# Designing a minibinder against the UPF0235 protein BWX66_01498

The target is BWX66_01498, a bacterial protein of the UPF0235 family. The sequence used here may represent one domain of it.

Target sequence: MSWIEQRNDGVVVLISVRPRASRSAVTGISGGRLRVEVNSAPQDGEATRQALETLAKAVGAKASDATLLQGATNRHKVVFIAGVQVDECKKRLGID

The binder is a helical miniprotein of 65 residues.

Starting binder sequence: HHHHLTEEEREEKRRILRAMRKRMRKFRKKLRKAEKSGKASKKRLRKMRATLFAMIDLYEEVAAQ

Modelled complex:
């Protein structure tokens, strides 16, 4: 599965969350997953919330449009972002 | 073709599917509440329905592996 796929009126994104970073940012692709760095500790729901918010913002979506589909307790997560297109996401992220 | 999974891999798959079903149940309740309230916009409801369909699609993909 590609790290991003069009699904209906949104995209499914495979991410890897790196907690305890100095910043919250999307930093590139590694191992077939989009790397999302967050400032929070790894094991509270805040890391997930920050990752979804960071990802949504990076692709021009609202935090409320991003939903965790899988990986609540795993750094490897599957996220759905409603109302965006793959091409637009790749362009905003600077990833081809 | 059936993929040959070890017992440990089968157990992990069951845990993942259970967690996904739990999230789907919670999301269905959230969607039902939003529909029942009459206060959610058509655009918001469409996005929530698309999200639920994506959850179902992913569940089926994992189950088929």
């Amino acid at each position: 599965m590609s790290w991003i796929e069009q699904r209906n009126d949104g995209v499914v994104v495979l991410i890897s969350v790196r907690p305890r970073a100095s910043r919250s940012a999307v930093t590139g692709i590694s191992g077939g997953r989009l790397r999302v760095e967050v400032n929070s500790a790894p094991q509270d729901g805040e890391a997930t919330r920050q990752a979804l918010e960071t990802l949504a913002k990076a692709v021009g979506a609202k935090a409320s449009d991003a939903t965790l589909l899988q990986g609540a307790t795993n750094r490897h997560k599957v996220v759905f972002i409603a109302g965006v297109q793959v091409d637009e996401c790749k362009k905003r992220l600077g990833i081809d | 073709h059936h993929h040959h999974l070890t017992e440990e891999e089968r157990e992990e798959k069951r845990r993942i599917l259970r967690a996904m079903r739990k999230r789907m149940r919670k999301f269905r309740k959230k969607l039902r509440k939003a529909e029942k309230s009459g206060k959610a916009s058509k655009k918001r409801l469409r996005k929530m329905r698309a999200t639920l369909f994506a959850m179902i699609d992913l569940y089926e993909e994992v189950a088929a592996q």

The site consists mostly of the target's strand residues Arg7, Thr67, Leu68, Leu69, Gln70, Val78, Phe80 and Ala82, with Ser64 and Asp65 contributed by a helix and Asp9, Ala72 and Gly83 by loops. The starting binder lays its second helix across this surface and touches it with Ile16 and Arg23 from its first helix.

All structures and binding effects described here are computed predictions, not measurements. Each step makes one or more substitutions in the current lead, the best design up to that point, and is judged against it.

## Step 1: I16F/R23I/K47H

In the predictions, I16F/R23I/K47H appears strongly unfavorable to binding when placed in the starting design, which remains the current lead.

Before the change, binder Ile16 rests against target Gln70 and binder Arg23 against target Leu69. Binder Lys47 lies along the target's Asp65 and Ala82 and forms a salt bridge with Asp65. The variant cannot be placed on the target reliably. Histidine is shorter than lysine and mostly uncharged, so it probably cannot keep the salt bridge, but the two first-helix substitutions could be just as responsible.

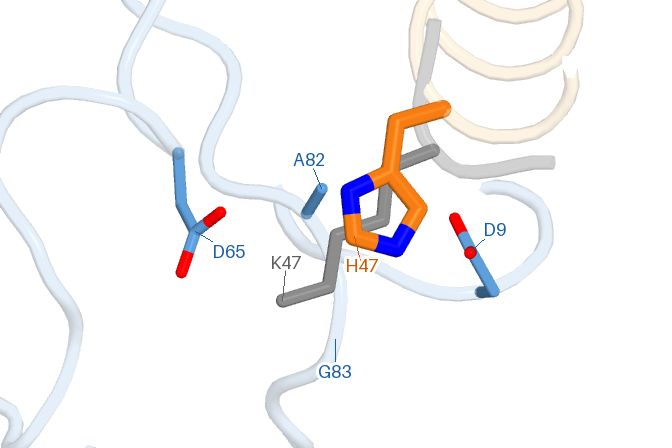
K47H near target Asp9, Asp65, Ala82 and Gly83, with the old side chain in gray, the new one in orange and target residues in blue, as in all the close-ups. Each close-up shows one of several predicted models, with close polar atoms joined by dashes; only those that persist from model to model count as bonds in the text.

## Step 2: D57V

Predicted binding after D57V is better than that of the current lead, and the substitution is carried forward.

Binder Asp57, in the second helix, only grazes the target's Arg7 and Asn8. Val57 is just as marginal, brushing Arg7, but binder Phe53 now settles against target Asn8. The benefit may be indirect: removing a charge from the rim of the interface could let the helix seat more comfortably. The contacts at position 57 do not explain it on their own.

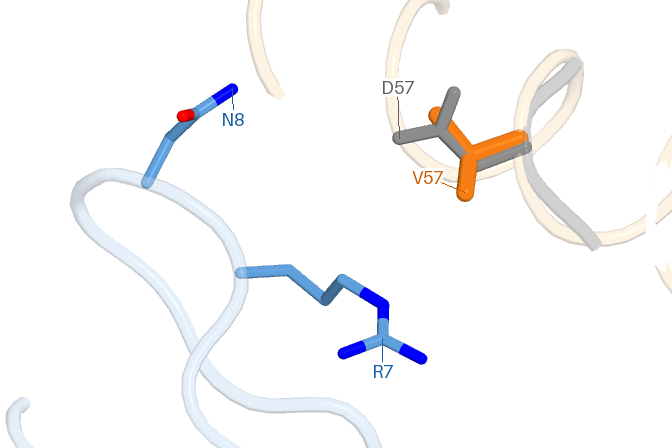
D57V beside target Arg7 and Asn8.

## Step 3: R44Y/M55F/E61N

For the binder in complex with the target, R44Y/M55F/E61N is modelled as an affinity-reducing change and is not kept.

Binder Arg44 hydrogen-bonds to the backbone of target Ser64, and binder Glu61 forms a salt bridge with target Arg7. Neither Tyr44 nor Asn61 keeps a stable contact. Phe55 covers more of the strand than Met55, adding target Thr67 to Leu69. The lost polar interactions plausibly outweigh this extra packing, although the three effects cannot be separated.

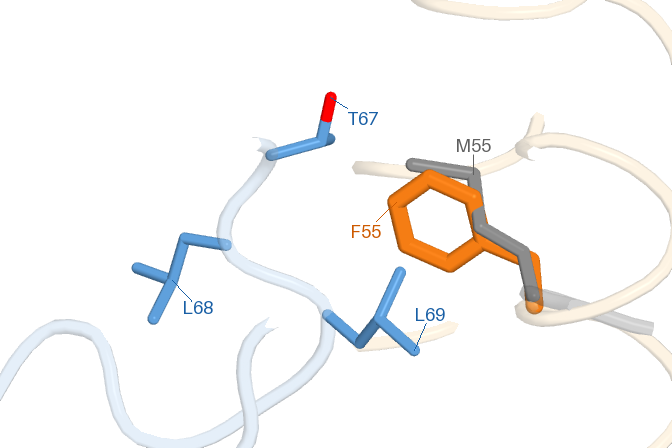
M55F next to target Thr67, Leu68 and Leu69.

## Step 4: K13N/A54V/L58H

As far as binding the target goes, K13N/A54V/L58H is predicted to be highly detrimental, and the current lead stands.

Binder Lys13 has no lasting contact with the target, whereas Ala54 sits against target Phe80 and Leu58 against target Leu69 and Val78. The variant yields no dependable binding mode. Valine may crowd Phe80, and histidine brings polar atoms onto a hydrophobic patch. Either could account for the result.

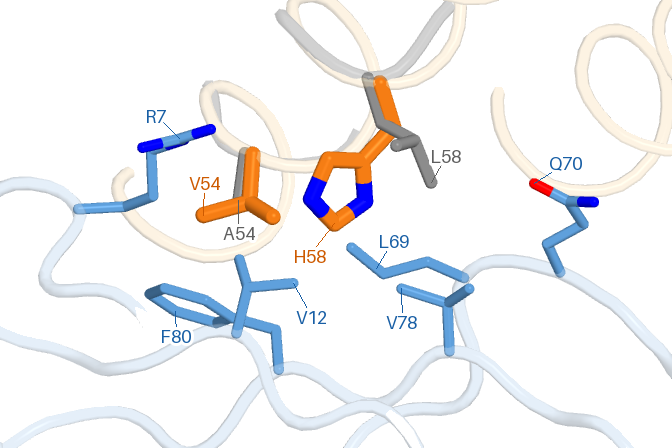
A54V and L58H overlaid on the earlier design's pose, with target Arg7, Val12, Leu69, Gln70, Val78 and Phe80.

## Step 5: R23L/T51W/M55Y

It seems that R23L/T51W/M55Y, when placed in the current lead, is very unfavorable to predicted binding. It is dropped.

In the current lead, binder Arg23 lies against target Leu68 and hydrogen-bonds to its backbone. Binder Thr51 contacts the target's Thr67 and Phe80, and binder Met55 contacts Leu69. No trustworthy complex emerges for the variant. Leucine cannot make arginine's side-chain hydrogen bond, and two large aromatics on the contact face may hold the helix off the strands. The share of each is unknown.

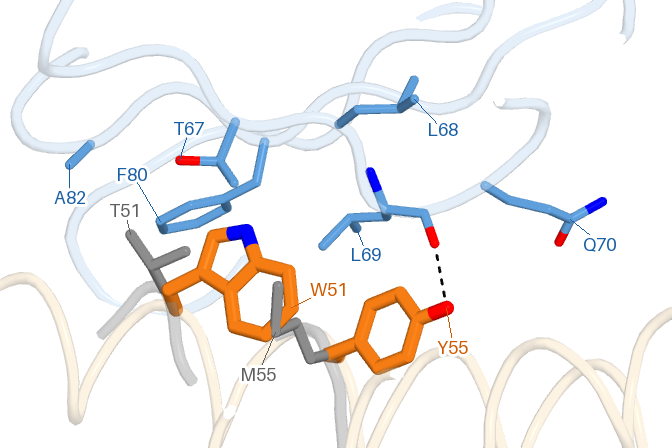
T51W and M55Y among target Thr67, Leu68, Leu69, Gln70, Phe80 and Ala82.

## Step 6: E61L

Computed binding after E61L is far worse than that of the current lead, so Glu61 stays.

The salt bridge from binder Glu61 to target Arg7 disappears, and Leu61 finds no consistent contact in its place. This single substitution suggests that an acidic partner for Arg7 helps anchor the end of the second helix. Step 3 loses the same bridge at a smaller cost, so the penalty probably also depends on the replacement or on accompanying changes.

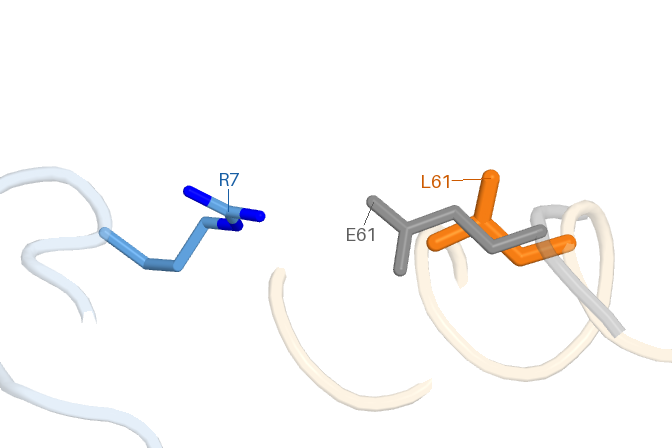
E61L facing target Arg7.

## Step 7: I16Y/T51S/E61Y

The I16Y/T51S/E61Y variant is expected to reduce affinity sharply, and it is set aside.

These substitutions alter binder Ile16 at target Gln70, binder Thr51 at the target's Thr67 and Phe80, and binder Glu61 at target Arg7. The resulting pose is too uncertain to read contacts from. Tyrosine lacks the charge for the Arg7 salt bridge, which fits step 6, so the result says little about Tyr16 or Ser51.

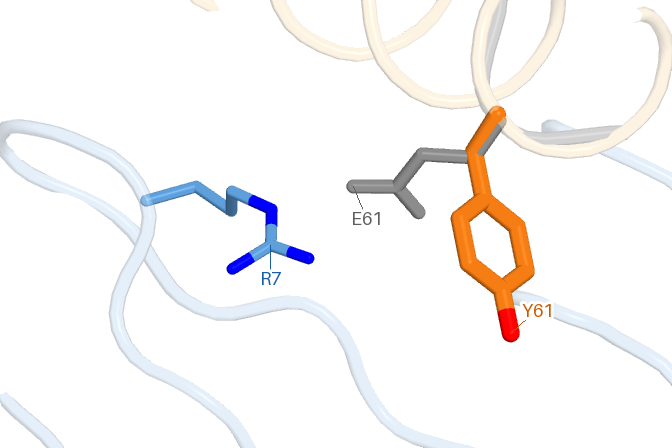
E61Y superimposed on the earlier design's pose, with target Arg7.

## Step 8: V62P

For binding to the target, V62P is predicted to be severely detrimental, and Val62 is retained.

Binder Val62 makes only glancing contact with target Gln70, yet the proline variant has no well-defined position on the target. The likely cause is in the backbone. Proline lacks the amide hydrogen that a helix needs, and it could distort the turn carrying binder Leu58 and Glu61.

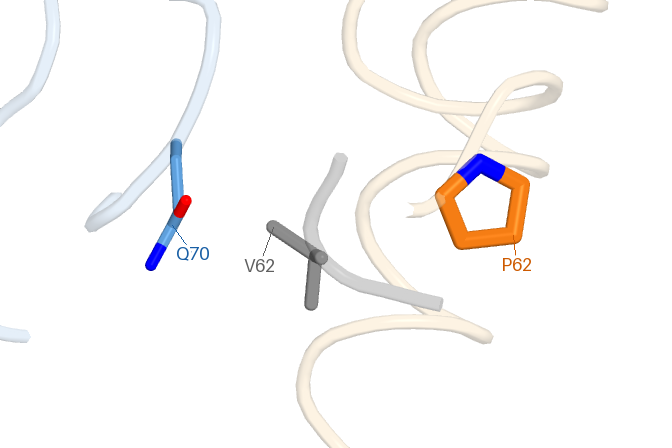
V62P laid onto the earlier design's pose, near target Gln70.

## Step 9: R15N/R46Q/L58N

Placed in the current lead, R15N/R46Q/L58N looks markedly unfavorable to binding in the model and is discarded.

Binder Arg15 and Arg46 do not engage the target steadily, while binder Leu58 covers the target's Leu69 and Val78. The variant does not dock convincingly. Asn58 is the main suspect, since a small polar amide is a poor match for those hydrophobic side chains. Effects of the other two substitutions on charge or helix stability cannot be excluded.

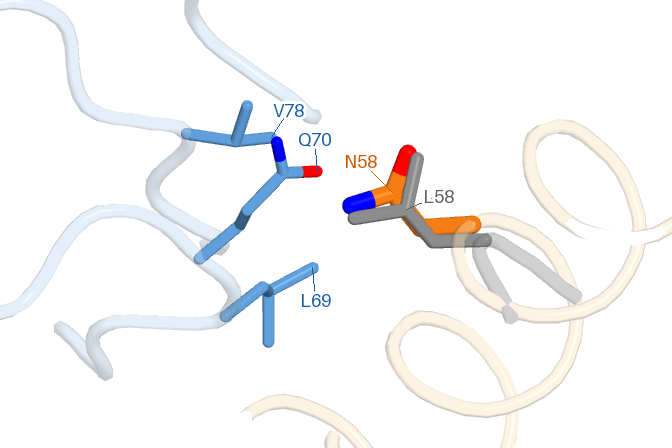
L58N overlaid on the earlier design's pose, with target Leu69, Gln70 and Val78.

## Step 10: R23L

Modelled binding after R23L alone is much worse than that of the current lead, which keeps its arginine.

Binder Arg23 reaches from the first helix to target Leu68, touching the residue and hydrogen-bonding to its backbone. With leucine here, no reliable complex is found. A long side chain with a polar tip may suit this part of the strand better than a shorter hydrophobic one. R23L is enough by itself to cause a large predicted loss, so step 5 is no verdict on Trp51 or Tyr55.

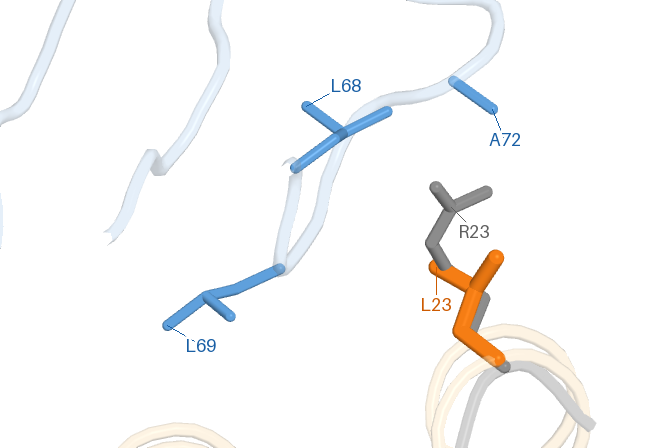
R23L superimposed on the earlier design's pose, beside target Leu68, Leu69 and Ala72.

## Step 11: R46E/K47Y/E61M

In the computed complex, R46E/K47Y/E61M is a strongly affinity-reducing change, and it goes no further.

Binder Arg46 has no regular partner on the target, but binder Lys47 and Glu61 pair with target Asp65 and Arg7 respectively. The variant's placement is uncertain. Tyrosine and methionine can form neither salt bridge, which probably frees both ends of the contact face. Given step 6, the change at position 61 might suffice, so the importance of Lys47 remains open.

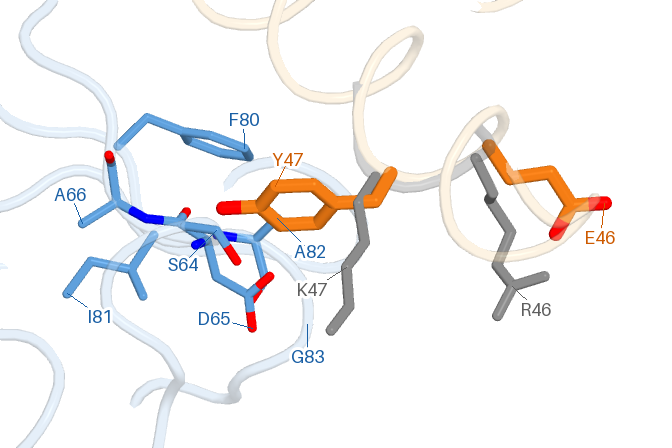
K47Y and R46E laid onto the earlier design's pose, with target Ser64, Asp65, Ala66, Phe80, Ile81, Ala82 and Gly83.

## Step 12: M24K/F53A/L58F

As far as predicted binding goes, M24K/F53A/L58F is beneficial. The variant becomes the current lead and still carries D57V.

Binder Phe58 keeps leucine's contacts with the target's Leu69 and Val78 and extends to Gln70, while binder Met55 gains target Thr67. Position 24 stays clear of the target as either methionine or lysine. Ala53 gives up the contact that Phe53 makes with target Asn8, and binder Arg23 loses its hydrogen bond to the Leu68 backbone, so neither interaction appears essential.

The aromatic ring's broader coverage of the hydrophobic patch is the most plausible source of the gain, but L58F is not tested alone.

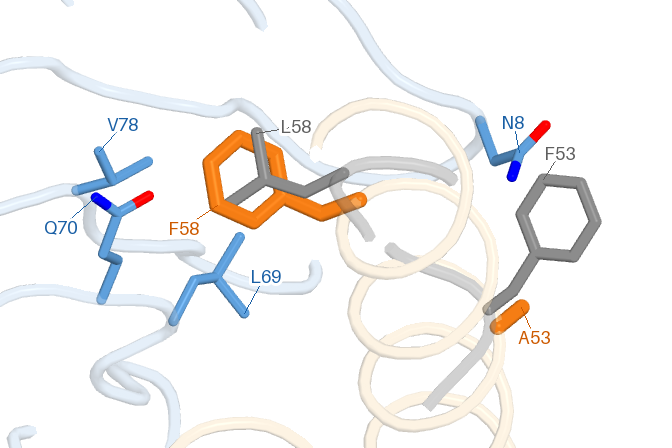
L58F and F53A with target Asn8, Leu69, Gln70 and Val78.

## Step 13: A54T

The prediction is that A54T, when placed in the current lead, is highly unfavorable to binding. Ala54 is kept.

The methyl group of binder Ala54 lies directly against target Phe80, and the threonine variant has no credible pose. Threonine branches close to the backbone, like the valine in step 4, and favors helices less than alanine does. There is probably too little room for that branch between the helix and the target.

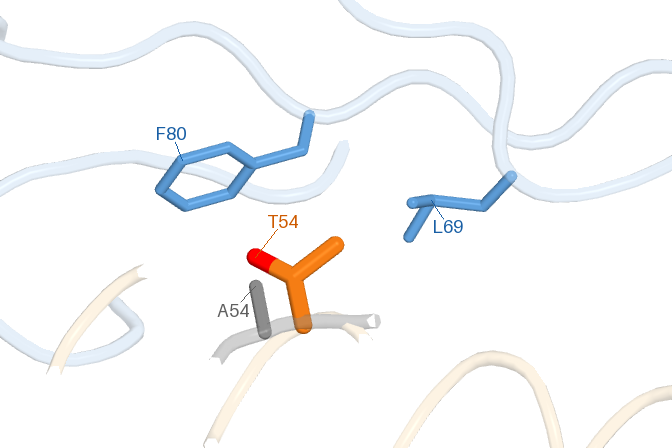
A54T near target Leu69 and Phe80.

## Step 14: T51A

Predicted binding after T51A is on par with that of the current lead, which stays unchanged.

Binder Ala51 touches the target's Thr67 and Phe80 just as Thr51 does. In the first helix, binder Met20 picks up target Gln70 and binder Phe27 picks up Thr67, without a net benefit. The threonine hydroxyl seems dispensable, and the smaller side chain may let the binder sit a little closer.

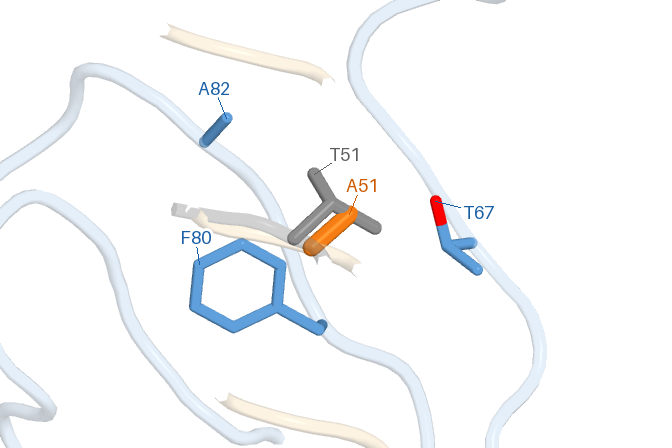
T51A against target Thr67, Phe80 and Ala82.

## Step 15: K47E/A54G/E61V

For the complex with the target, K47E/A54G/E61V is computed to lower affinity greatly and is not adopted.

The binder shifts to a different pose. Its Glu47 just reaches target Asn74, in place of lysine's contacts with Asp65 and Ala82. Gly54 leaves target Phe80 and skims Gln70 and Val78, while Val61 leans on the target's Arg7 and Val12 without a salt bridge. Charge reversal opposite Asp65, loss of the methyl on Phe80 and loss of the acid at Arg7 could all help dislodge the helix.

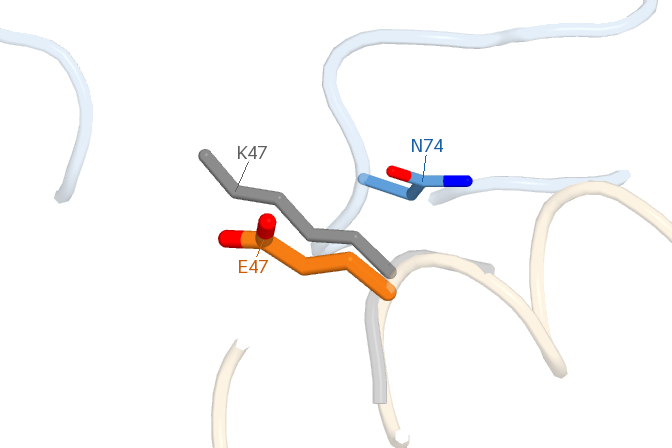
K47E with target Asn74, shown with the old binder laid onto the new pose.

## Step 16: F58Q

For binding the target, F58Q is predicted to be very detrimental, and Phe58 stays.

Binder Gln58 still touches target Leu69 and forms a hydrogen bond with Gln70, but it loses phenylalanine's packing on Val78 and Gln70. Binder Met55 also leaves target Thr67. The new hydrogen bond apparently cannot make up for the lost nonpolar coverage, consistent with the poor predictions for variants carrying His58 or Asn58.

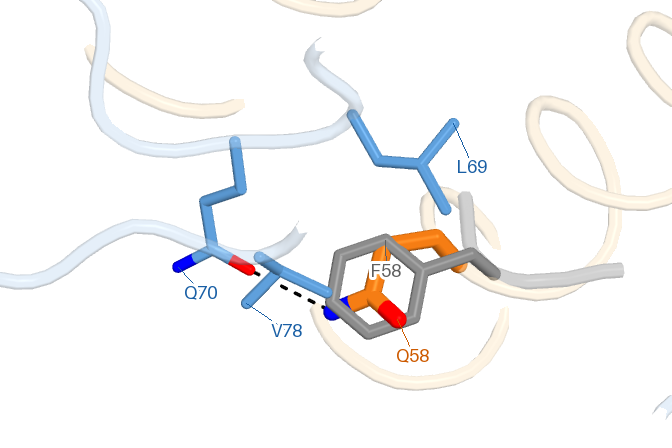
F58Q over target Leu69, Gln70 and Val78.

## The final design

The best design overall is the one from step 12, which carries M24K/F53A/D57V/L58F. It is predicted to bind far better than the starting binder, and its interface is modelled with confidence.

Final binder sequence: HHHHLTEEEREEKRRILRAMRKRKRKFRKKLRKAEKSGKASKKRLRKMRATLAAMIVFYEEVAAQ

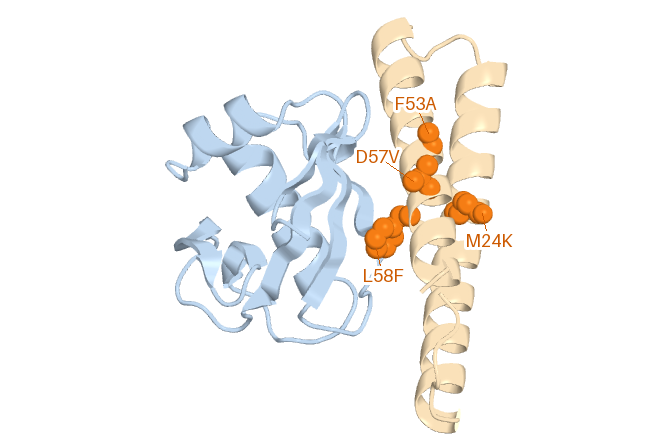
The whole final complex, with the target in pale blue, the binder in pale orange and the side chains that differ from the start as orange spheres.

## What this target wants from a binder

The predictions favor a helix with a nonpolar contact face laid across the target's strands. Binder position 58 does best with a large hydrophobic side chain, here phenylalanine, covering target Leu69, Gln70 and Val78. Binder Met55 extends this packing over Thr67 and Leu69. The side chains facing target Phe80 are small: alanine at binder positions 50 and 54, and either threonine or alanine at 51.

Complementary charges flank this center. Binder Glu61 pairs with target Arg7, and binder Lys47 with target Asp65, though Lys47 is only ever replaced alongside other residues. From the first helix, Ile16 meets target Gln70, and Arg23 is favored at target Leu68 even without its hydrogen bond. At the rim, binder position 57 is predicted to do better with valine than with aspartate.

The predictions argue against polar residues at binder position 58, branched side chains at 54, loss of the acid at 61, a shorter hydrophobic residue at 23 and proline at 62.